User: How can a small protein grip an exposed sheet where charged side chains lie among small nonpolar patches? My target is a polyketide cyclase/dehydrase/lipid transport protein from Pseudonocardiaceae, and my binder has 66 residues.

Target: MRLSTDLAAAPEDVWRHVTSFAGINDELRPLLSMTVPPALRGRAALDAAAPAVPVRLGRSVLLLFGVLPVECDDIGLVEFEPPHRFLERSRMLTADVWEHERTVAPLPAGHCRVTDRVRFHARFPPAGLVLGWTVPRLFRHRHARLAARFGRSPAVS

Starting binder: MMSDEEWDRWLYETYRLNREAEENAAGDPSYYVFSEDGNLAEDLRYWAERDERQLAWLEDRLRRRA

The predicted pose of the binder on its target:
């Protein structure tokens, strides 16, 4: 799903949050959490020393309710354009390829818009059905969590 | 654990998979692109442009490693 949410916060603050594992886990809670890949332990975020892409970030395990492993995400970063955009390309147990783009675009009044774009190749038909149902709901949850943390920007249609 | 060369080949092969799915007139049932409000054609063009950029870069990278 391509999904956008307008936040009443500075793009820089939102970017720092969404590029950290603590921020990612704040978006996923309480249902899911991700482990930090071993090679990234001790690093607050990716934005301080942007790596040359494409680069492997390593494996992260998705935990249901913080305890039950339900997925493994072998994370790659194929485009990285701080403070505005990243493109993740990962290998997962349920998908041969998972690709997720997030952008953080400035809005008037020092606000911002977060946009997520997702595509994947399911490894087999049941996984495709589960992901096709789960992914839109997961990203709606993540955007609701961001809005709860940062506040929604007033809509000016 | 994948080596760096295996990772680069995986990237290359999976970007090719995307191109094949994008060019498949019958559709690829394993390939999912999410879009809102009937903007699917724009999103598919966006992803196709990304696929071509990455393939060109990876072809050059793999050639240098061979």

Model: It has to cover nonpolar surface while giving partners to the polar groups it shields from water. This binder starts with two helices and their connecting loop against the site. All structures and effects here come from a model's assessment of predicted interfaces, and none is confirmed by experiment.

User: What does Tyr46→Asn/Trp47→Gln do in the binder's second helix?

Model: Tyr46 hydrogen-bonds to target Glu101 and lies against Arg117, while Trp47 covers target Leu87, Glu99 and Arg117 through Arg119. The calculation strongly disfavors the pair. No reliable pose emerges, perhaps because small amides cannot replace the rings' broad surfaces.

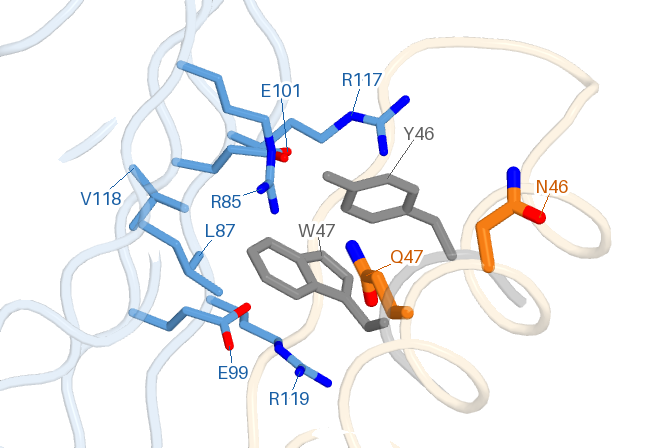
Tyr46→Asn/Trp47→Gln near target Glu101, Arg117 and Arg119, with old side chains gray, new ones orange and target residues blue. The close-ups each come from a single predicted structure, whose polar contacts are dashed; a bond that most other predictions lack is treated as absent in the text.

User: And Trp7→Tyr, in the first helix?

Model: Trp7 rests on target Arg56 and Gly76. This trial ranks higher and becomes the incumbent, the design that further changes build on and are compared with. Tyr7 keeps the Arg56 contact, and binder Asp37 gains one with target Leu3. A smaller ring seems sufficient, though the contacts do not clearly explain the gain.

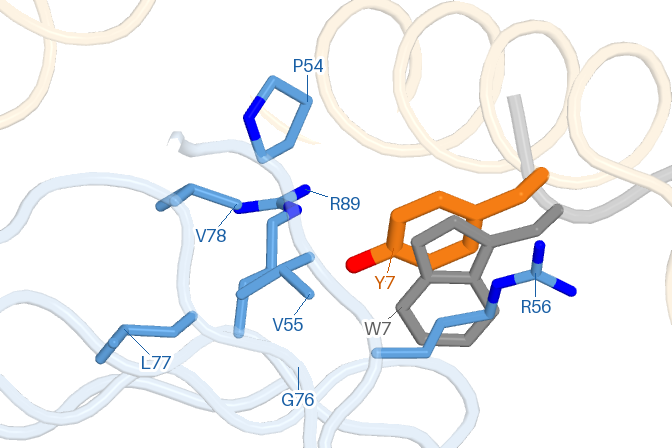
Trp7→Tyr near target Pro54, Arg56 and Gly76.

User: What about Tyr32→Pro/Asp37→Arg in the loop?

Model: Tyr32 pairs its backbone with target Phe120, and Asp37 does so with target Arg2. The predicted effect is strongly negative, with no dependable placement. Proline lacks a backbone amide hydrogen and may disrupt the pairing, but the charge reversal could also contribute.

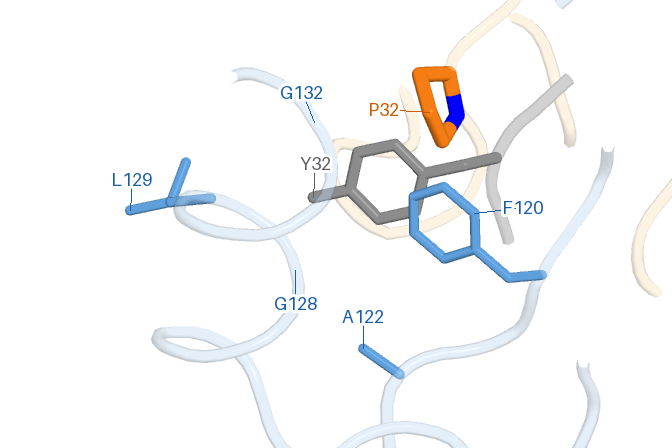
Tyr32→Pro near target Phe120, Ala122 and Gly128.

User: How does Asn18→Phe/Ser30→Leu fare?

Model: Asn18, in the first helix, hydrogen-bonds to target Arg89 and touches Arg119; loop residue Ser30 pairs its backbone with target Ala122. The variant is predicted to bind more tightly and is carried forward. Phe18 spreads over target Arg89, Val97, Glu99, Arg119 and Phe120. Leu30 keeps the pairing and adds packing against target His121, Ala122, Phe124 and Pro125. Either or both may help by burying more nonpolar surface.

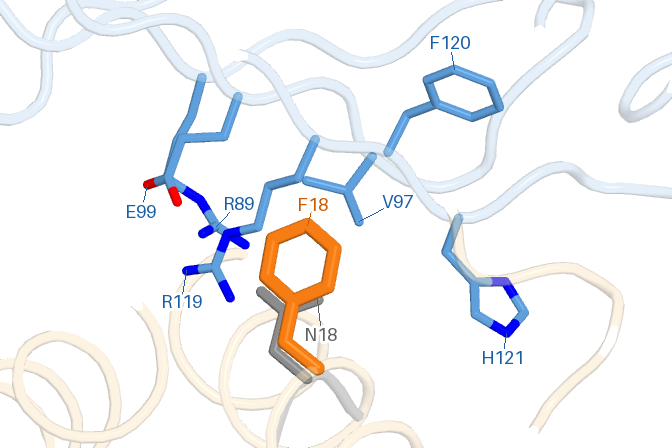
Asn18→Phe among target Arg89, Val97, Arg119 and Phe120.

User: What happens with Glu13→Ala/Glu36→Lys/Asp37→Glu/Gln54→Lys?

Model: Glu13 and Asp37 have no steady target partner in the incumbent. Glu36 touches target Met1 and Leu3 and forms a salt bridge with Arg140, while Gln54, in the second helix, grazes target Val78 and Glu79. The set is favored and becomes the incumbent. Lys54 packs against both and bridges to Glu79; the other new residues make no lasting contact. Binder Glu42 also gains a bridge to target Arg2, while binder Arg50 loses its own to Glu79. The new charge pairs may help, but no change is isolated.

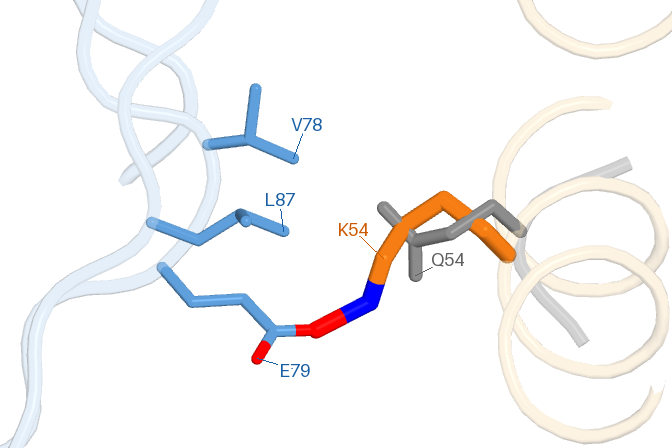
Gln54→Lys beside target Val78, Glu79 and Leu87.

User: And Leu17→Lys?

Model: Leu17, in the first helix, leans on target His121. The change ranks lower. Lys17 keeps that contact and adds a salt bridge to target Asp96, which may not repay the cost of partly removing the charges from water.

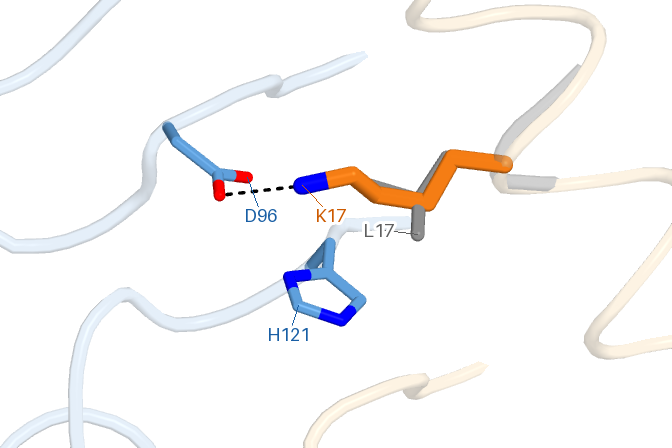
Leu17→Lys beside target Asp96 and His121.

User: What does Thr14→Ile do, one helical turn away?

Model: Thr14 hydrogen-bonds to target Arg89 and touches Val97. Isoleucine is strongly disfavored, and the model cannot place the binder with confidence. Losing the hydroxyl that partners Arg89 is a plausible cause.

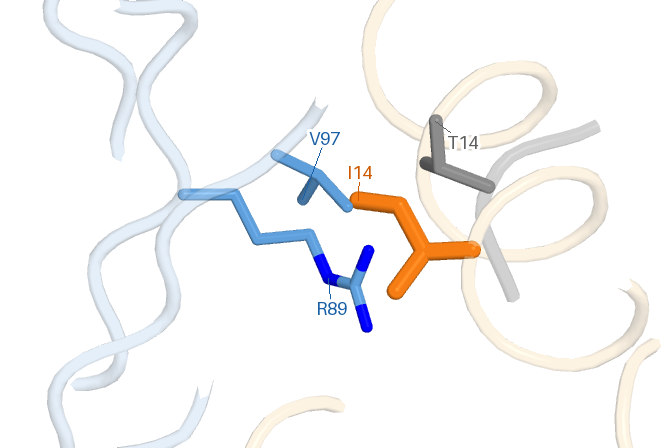
Thr14→Ile, laid onto the earlier pose, near target Arg89 and Val97.

User: How about Leu11→Gly/Tyr15→Leu/Lys54→Glu/Arg61→Asn?

Model: Leu11 touches target Pro54 and Arg89, and Tyr15 hydrogen-bonds to target Arg89 and Glu99. Binder Lys54 bridges to target Glu79, and binder Arg61 rests on Pro54. Predicted binding is much weaker. Gly11 and Leu15 only brush the target, Asn61 loses contact, and Glu54 pairs with Arg89 instead. Lost packing and a helix loosened by glycine could both matter.

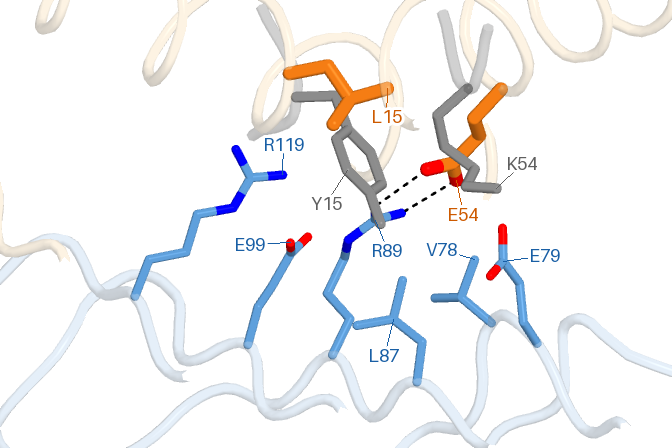
Tyr15→Leu/Lys54→Glu near target Glu79, Arg89 and Glu99.

User: And Thr14→Ile/Lys36→Glu?

Model: Thr14 bonds to target Arg89, whereas loop residue Lys36 has no steady partner. This trial ranks far lower and yields no trustworthy pose. Isoleucine alone does the same, so restoring Glu36 evidently does not rescue it.

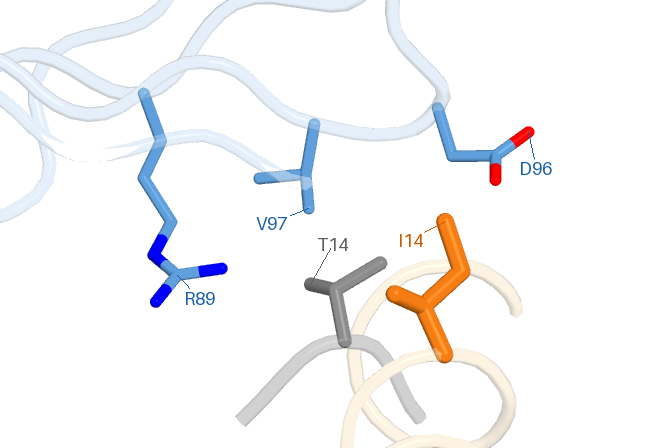
Thr14→Ile, laid onto the earlier pose, near target Arg89, Asp96 and Val97.

User: What about Thr14→Trp?

Model: Again the threonine starts against target Arg89 and Val97. The predicted effect is negative. Trp14 lies on target Asp96, Val97 and His121 without the Arg89 hydrogen bond, and binder Leu17 loses His121. The added packing may partly offset the missing hydroxyl, making tryptophan less costly than isoleucine.

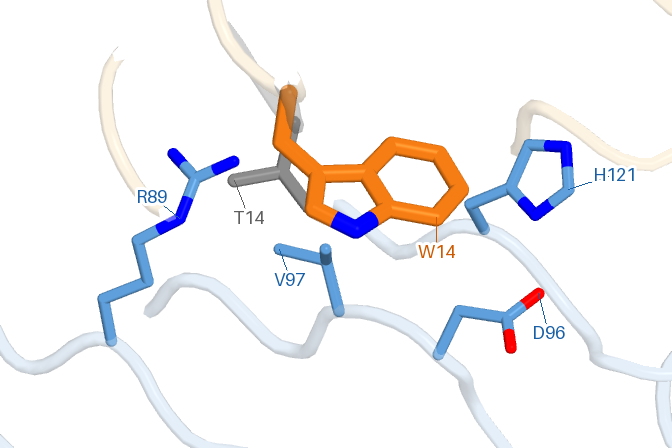
Thr14→Trp among target Arg89, Asp96, Val97 and His121.

User: What does Asp28→Glu do in the loop?

Model: Asp28 hydrogen-bonds to target His121. The calculation disfavors the change. Glu28 finds no steady partner, and binder Leu30 loses its hold on target His121 and Ala122, including the backbone bond. The charge is unchanged, so the extra length probably unsettles the loop.

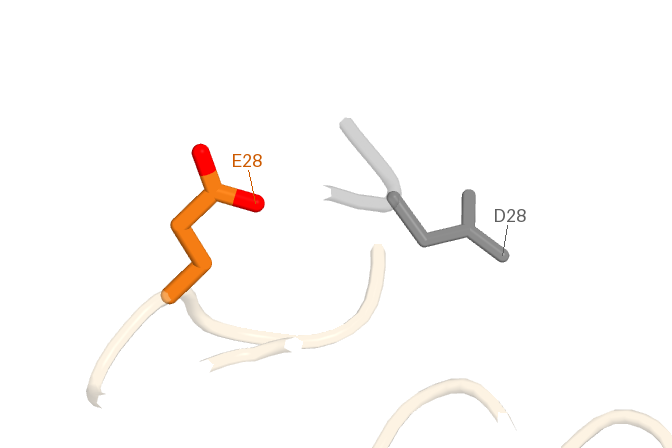
Asp28→Glu, with the old binder laid onto the new pose and no target residue close enough to draw.

User: And Leu11→Phe/Tyr32→Trp/Phe34→Tyr/Glu42→Gln?

Model: Leu11 touches target Pro54 and Arg89. Binder Tyr32 and Phe34 lie against target Phe120 and the helix around Gly132, and binder Glu42 bridges to target Arg2. The variant ranks far lower, with no convincing complex. Larger side chains may crowd the interface, and Gln42 gives up a charge, but these effects cannot be separated.

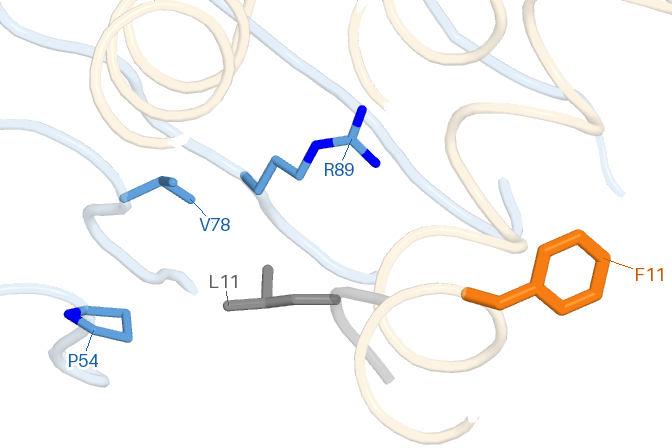
Leu11→Phe, laid onto the earlier pose, near target Pro54, Val78 and Arg89.

User: How does Leu17→Lys/Phe34→Gly compare?

Model: Leu17 touches target His121, and Phe34 covers target Met1, Phe120, Gly132, Val135 and Pro136. The predicted effect is about neutral, so the incumbent stays. Lys17 again bridges to target Asp96, while Gly34 gives up the ring's packing and pairs its backbone with target Met1. Since Lys17 alone ranks lower, the ring appears dispensable here; the contacts leave the recovery unexplained.

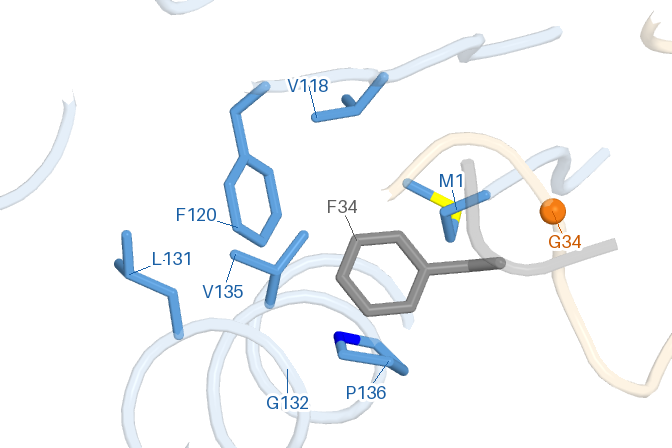
Phe34→Gly near target Met1, Phe120, Val135 and Pro136.

User: What about Tyr15→Gln?

Model: Tyr15, in the first helix, hydrogen-bonds to target Arg89 and Glu99. The variant ranks about level and is not adopted. Gln15 preserves the bond to Arg89, which suggests that this polar link matters more than the ring.

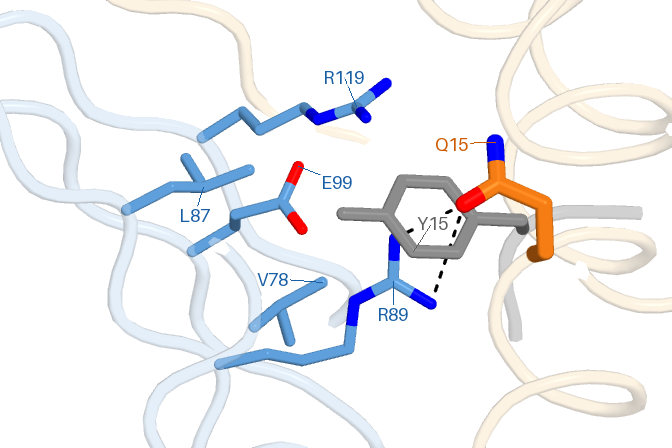
Tyr15→Gln beside target Arg89 and Glu99.

User: And Ser3→Val/Leu30→Lys?

Model: Ser3, near the binder's amino terminus, skims target Arg56, and Leu30 nestles against target His121, Ala122, Phe124 and Pro125. The pair is predicted to bind more weakly. Lys30 keeps those contacts and adds a hydrogen bond to the backbone of target Arg123. Val3 has no steady contact, and binder Met2 loses its backbone bond to Arg56. That loss, or a charge on a largely nonpolar patch, could be responsible.

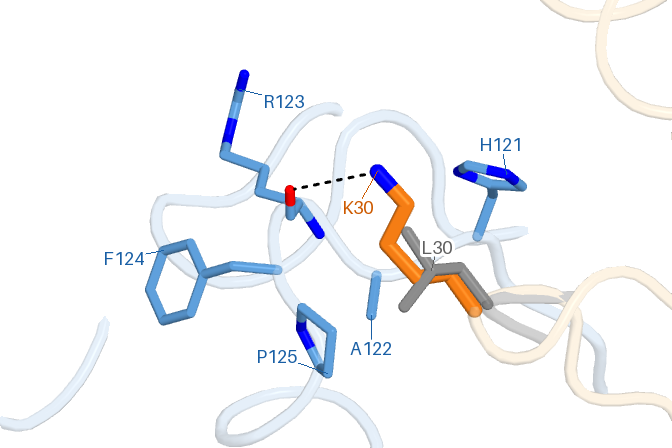
Leu30→Lys beside target His121 through Pro125.

User: What happens with Leu17→Pro/Phe18→Met?

Model: Leu17 meets target His121, and Phe18 covers target Arg89, Val97, Arg119 and Phe120. The pair is heavily disfavored, and its placement is uncertain. Proline probably distorts the first helix, and methionine may fill the ring's space poorly.

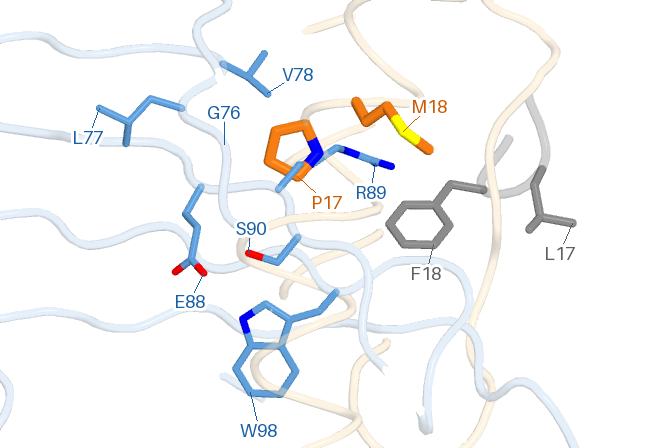
Leu17→Pro/Phe18→Met, laid onto the earlier pose, with target Val78, Arg89 and Trp98.

User: How about Arg61→Leu?

Model: Arg61, late in the second helix, rests on target Pro54. The predicted effect is strongly negative, and no reliable pose remains. That modest contact does not explain so large an effect.

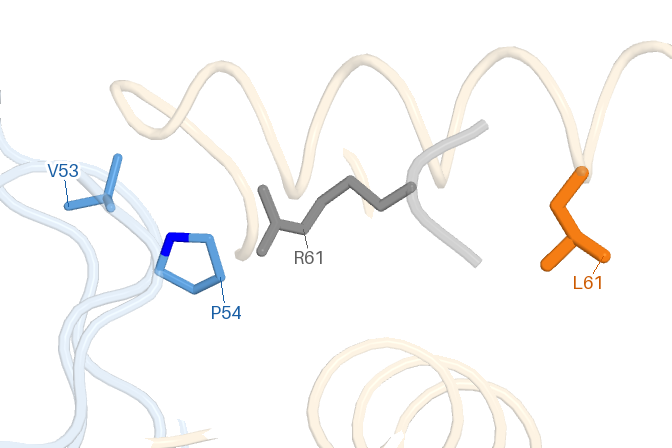
Arg61→Leu, laid onto the earlier pose, near target Val53 and Pro54.

User: And Phe18→Tyr?

Model: Phe18 sits among target Arg89, Val97, Arg119 and Phe120. The change ranks far lower. Tyr18 keeps most of these neighbors but touches target Glu99 instead of Phe120. A hydroxyl at the ring's tip may fit poorly, although the contacts alter little for such a drop.

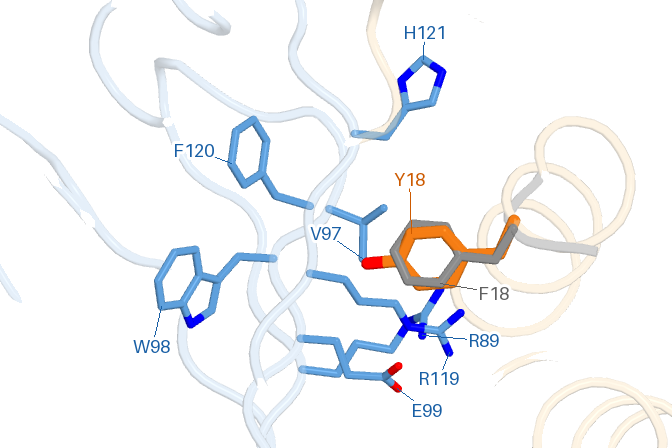
Phe18→Tyr among target Arg89, Val97, Glu99 and Arg119.

User: What does Asp43→Glu/Arg61→Glu do?

Model: In the second helix, Asp43 bridges to target Arg2 and Arg117, and Arg61 touches target Pro54. The variant is predicted to bind much more weakly. The binder shifts, leaving Glu43 against target Pro30 and Glu61 without a steady partner, and contacts with target Arg56 and Val97 are lost. The longer acid may misalign the bridges, but replacing Arg61 with leucine is also very costly, so either change could be the cause.

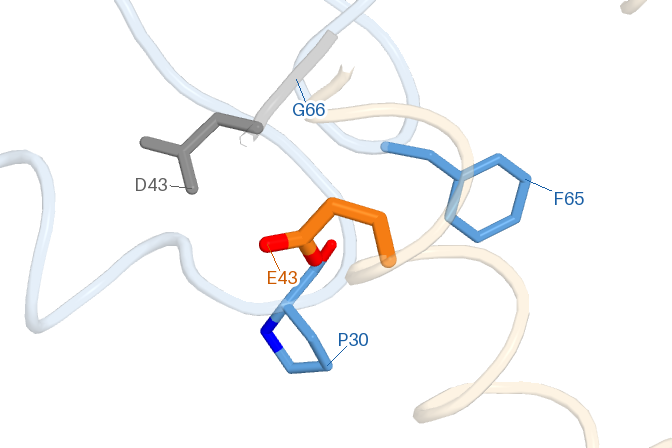
Asp43→Glu, with the old binder laid onto the new pose, near target Pro30, Phe65 and Gly66.

User: Which design ranks highest overall?

Model: The incumbent carrying Trp7→Tyr/Glu13→Ala/Asn18→Phe/Ser30→Leu/Glu36→Lys/Asp37→Glu/Gln54→Lys. It ranks far above the start and has a confidently predicted interface.

Final binder: MMSDEEYDRWLYATYRLFREAEENAAGDPLYYVFSKEGNLAEDLRYWAERDERKLAWLEDRLRRRA

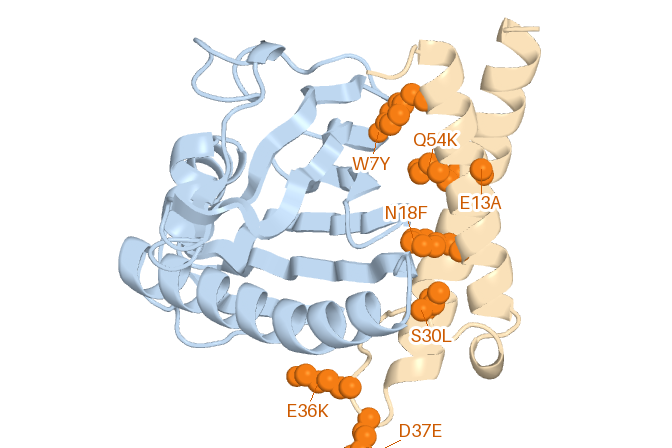
The final complex, with the target pale blue, the binder pale orange and side chains that differ from the start as orange spheres.

User: What does this target want from a binder?

Model: The predictions favor nonpolar packing surrounded by well-placed polar partners. On the binder's first helix, that means tyrosine at 7, threonine at 14 to bond with target Arg89, leucine at 17, and phenylalanine at 18 over target Val97. Position 15 accepts tyrosine or glutamine, both of which bond to Arg89.

In the loop, they favor the short Asp28 and designs in which Leu30 and Tyr32 pair their backbones with target Ala122 and Phe120. On the second helix, the preferred design has aromatic Tyr46 and Trp47 across the sheet, Glu42 and Asp43 facing target arginines, Lys54 facing target Glu79, and Arg61. Apart from Asp28 and Arg61, these loop and second-helix preferences rest on combined changes.

The predictions argue against removing the hydroxyl at 14, adding one to the ring at 18, or lengthening the acid at 28. Less directly, they warn against proline in the first helix or paired loop, and against shrinking the rings at 46 and 47. A new salt bridge, as at 17, does not by itself make a design rank higher.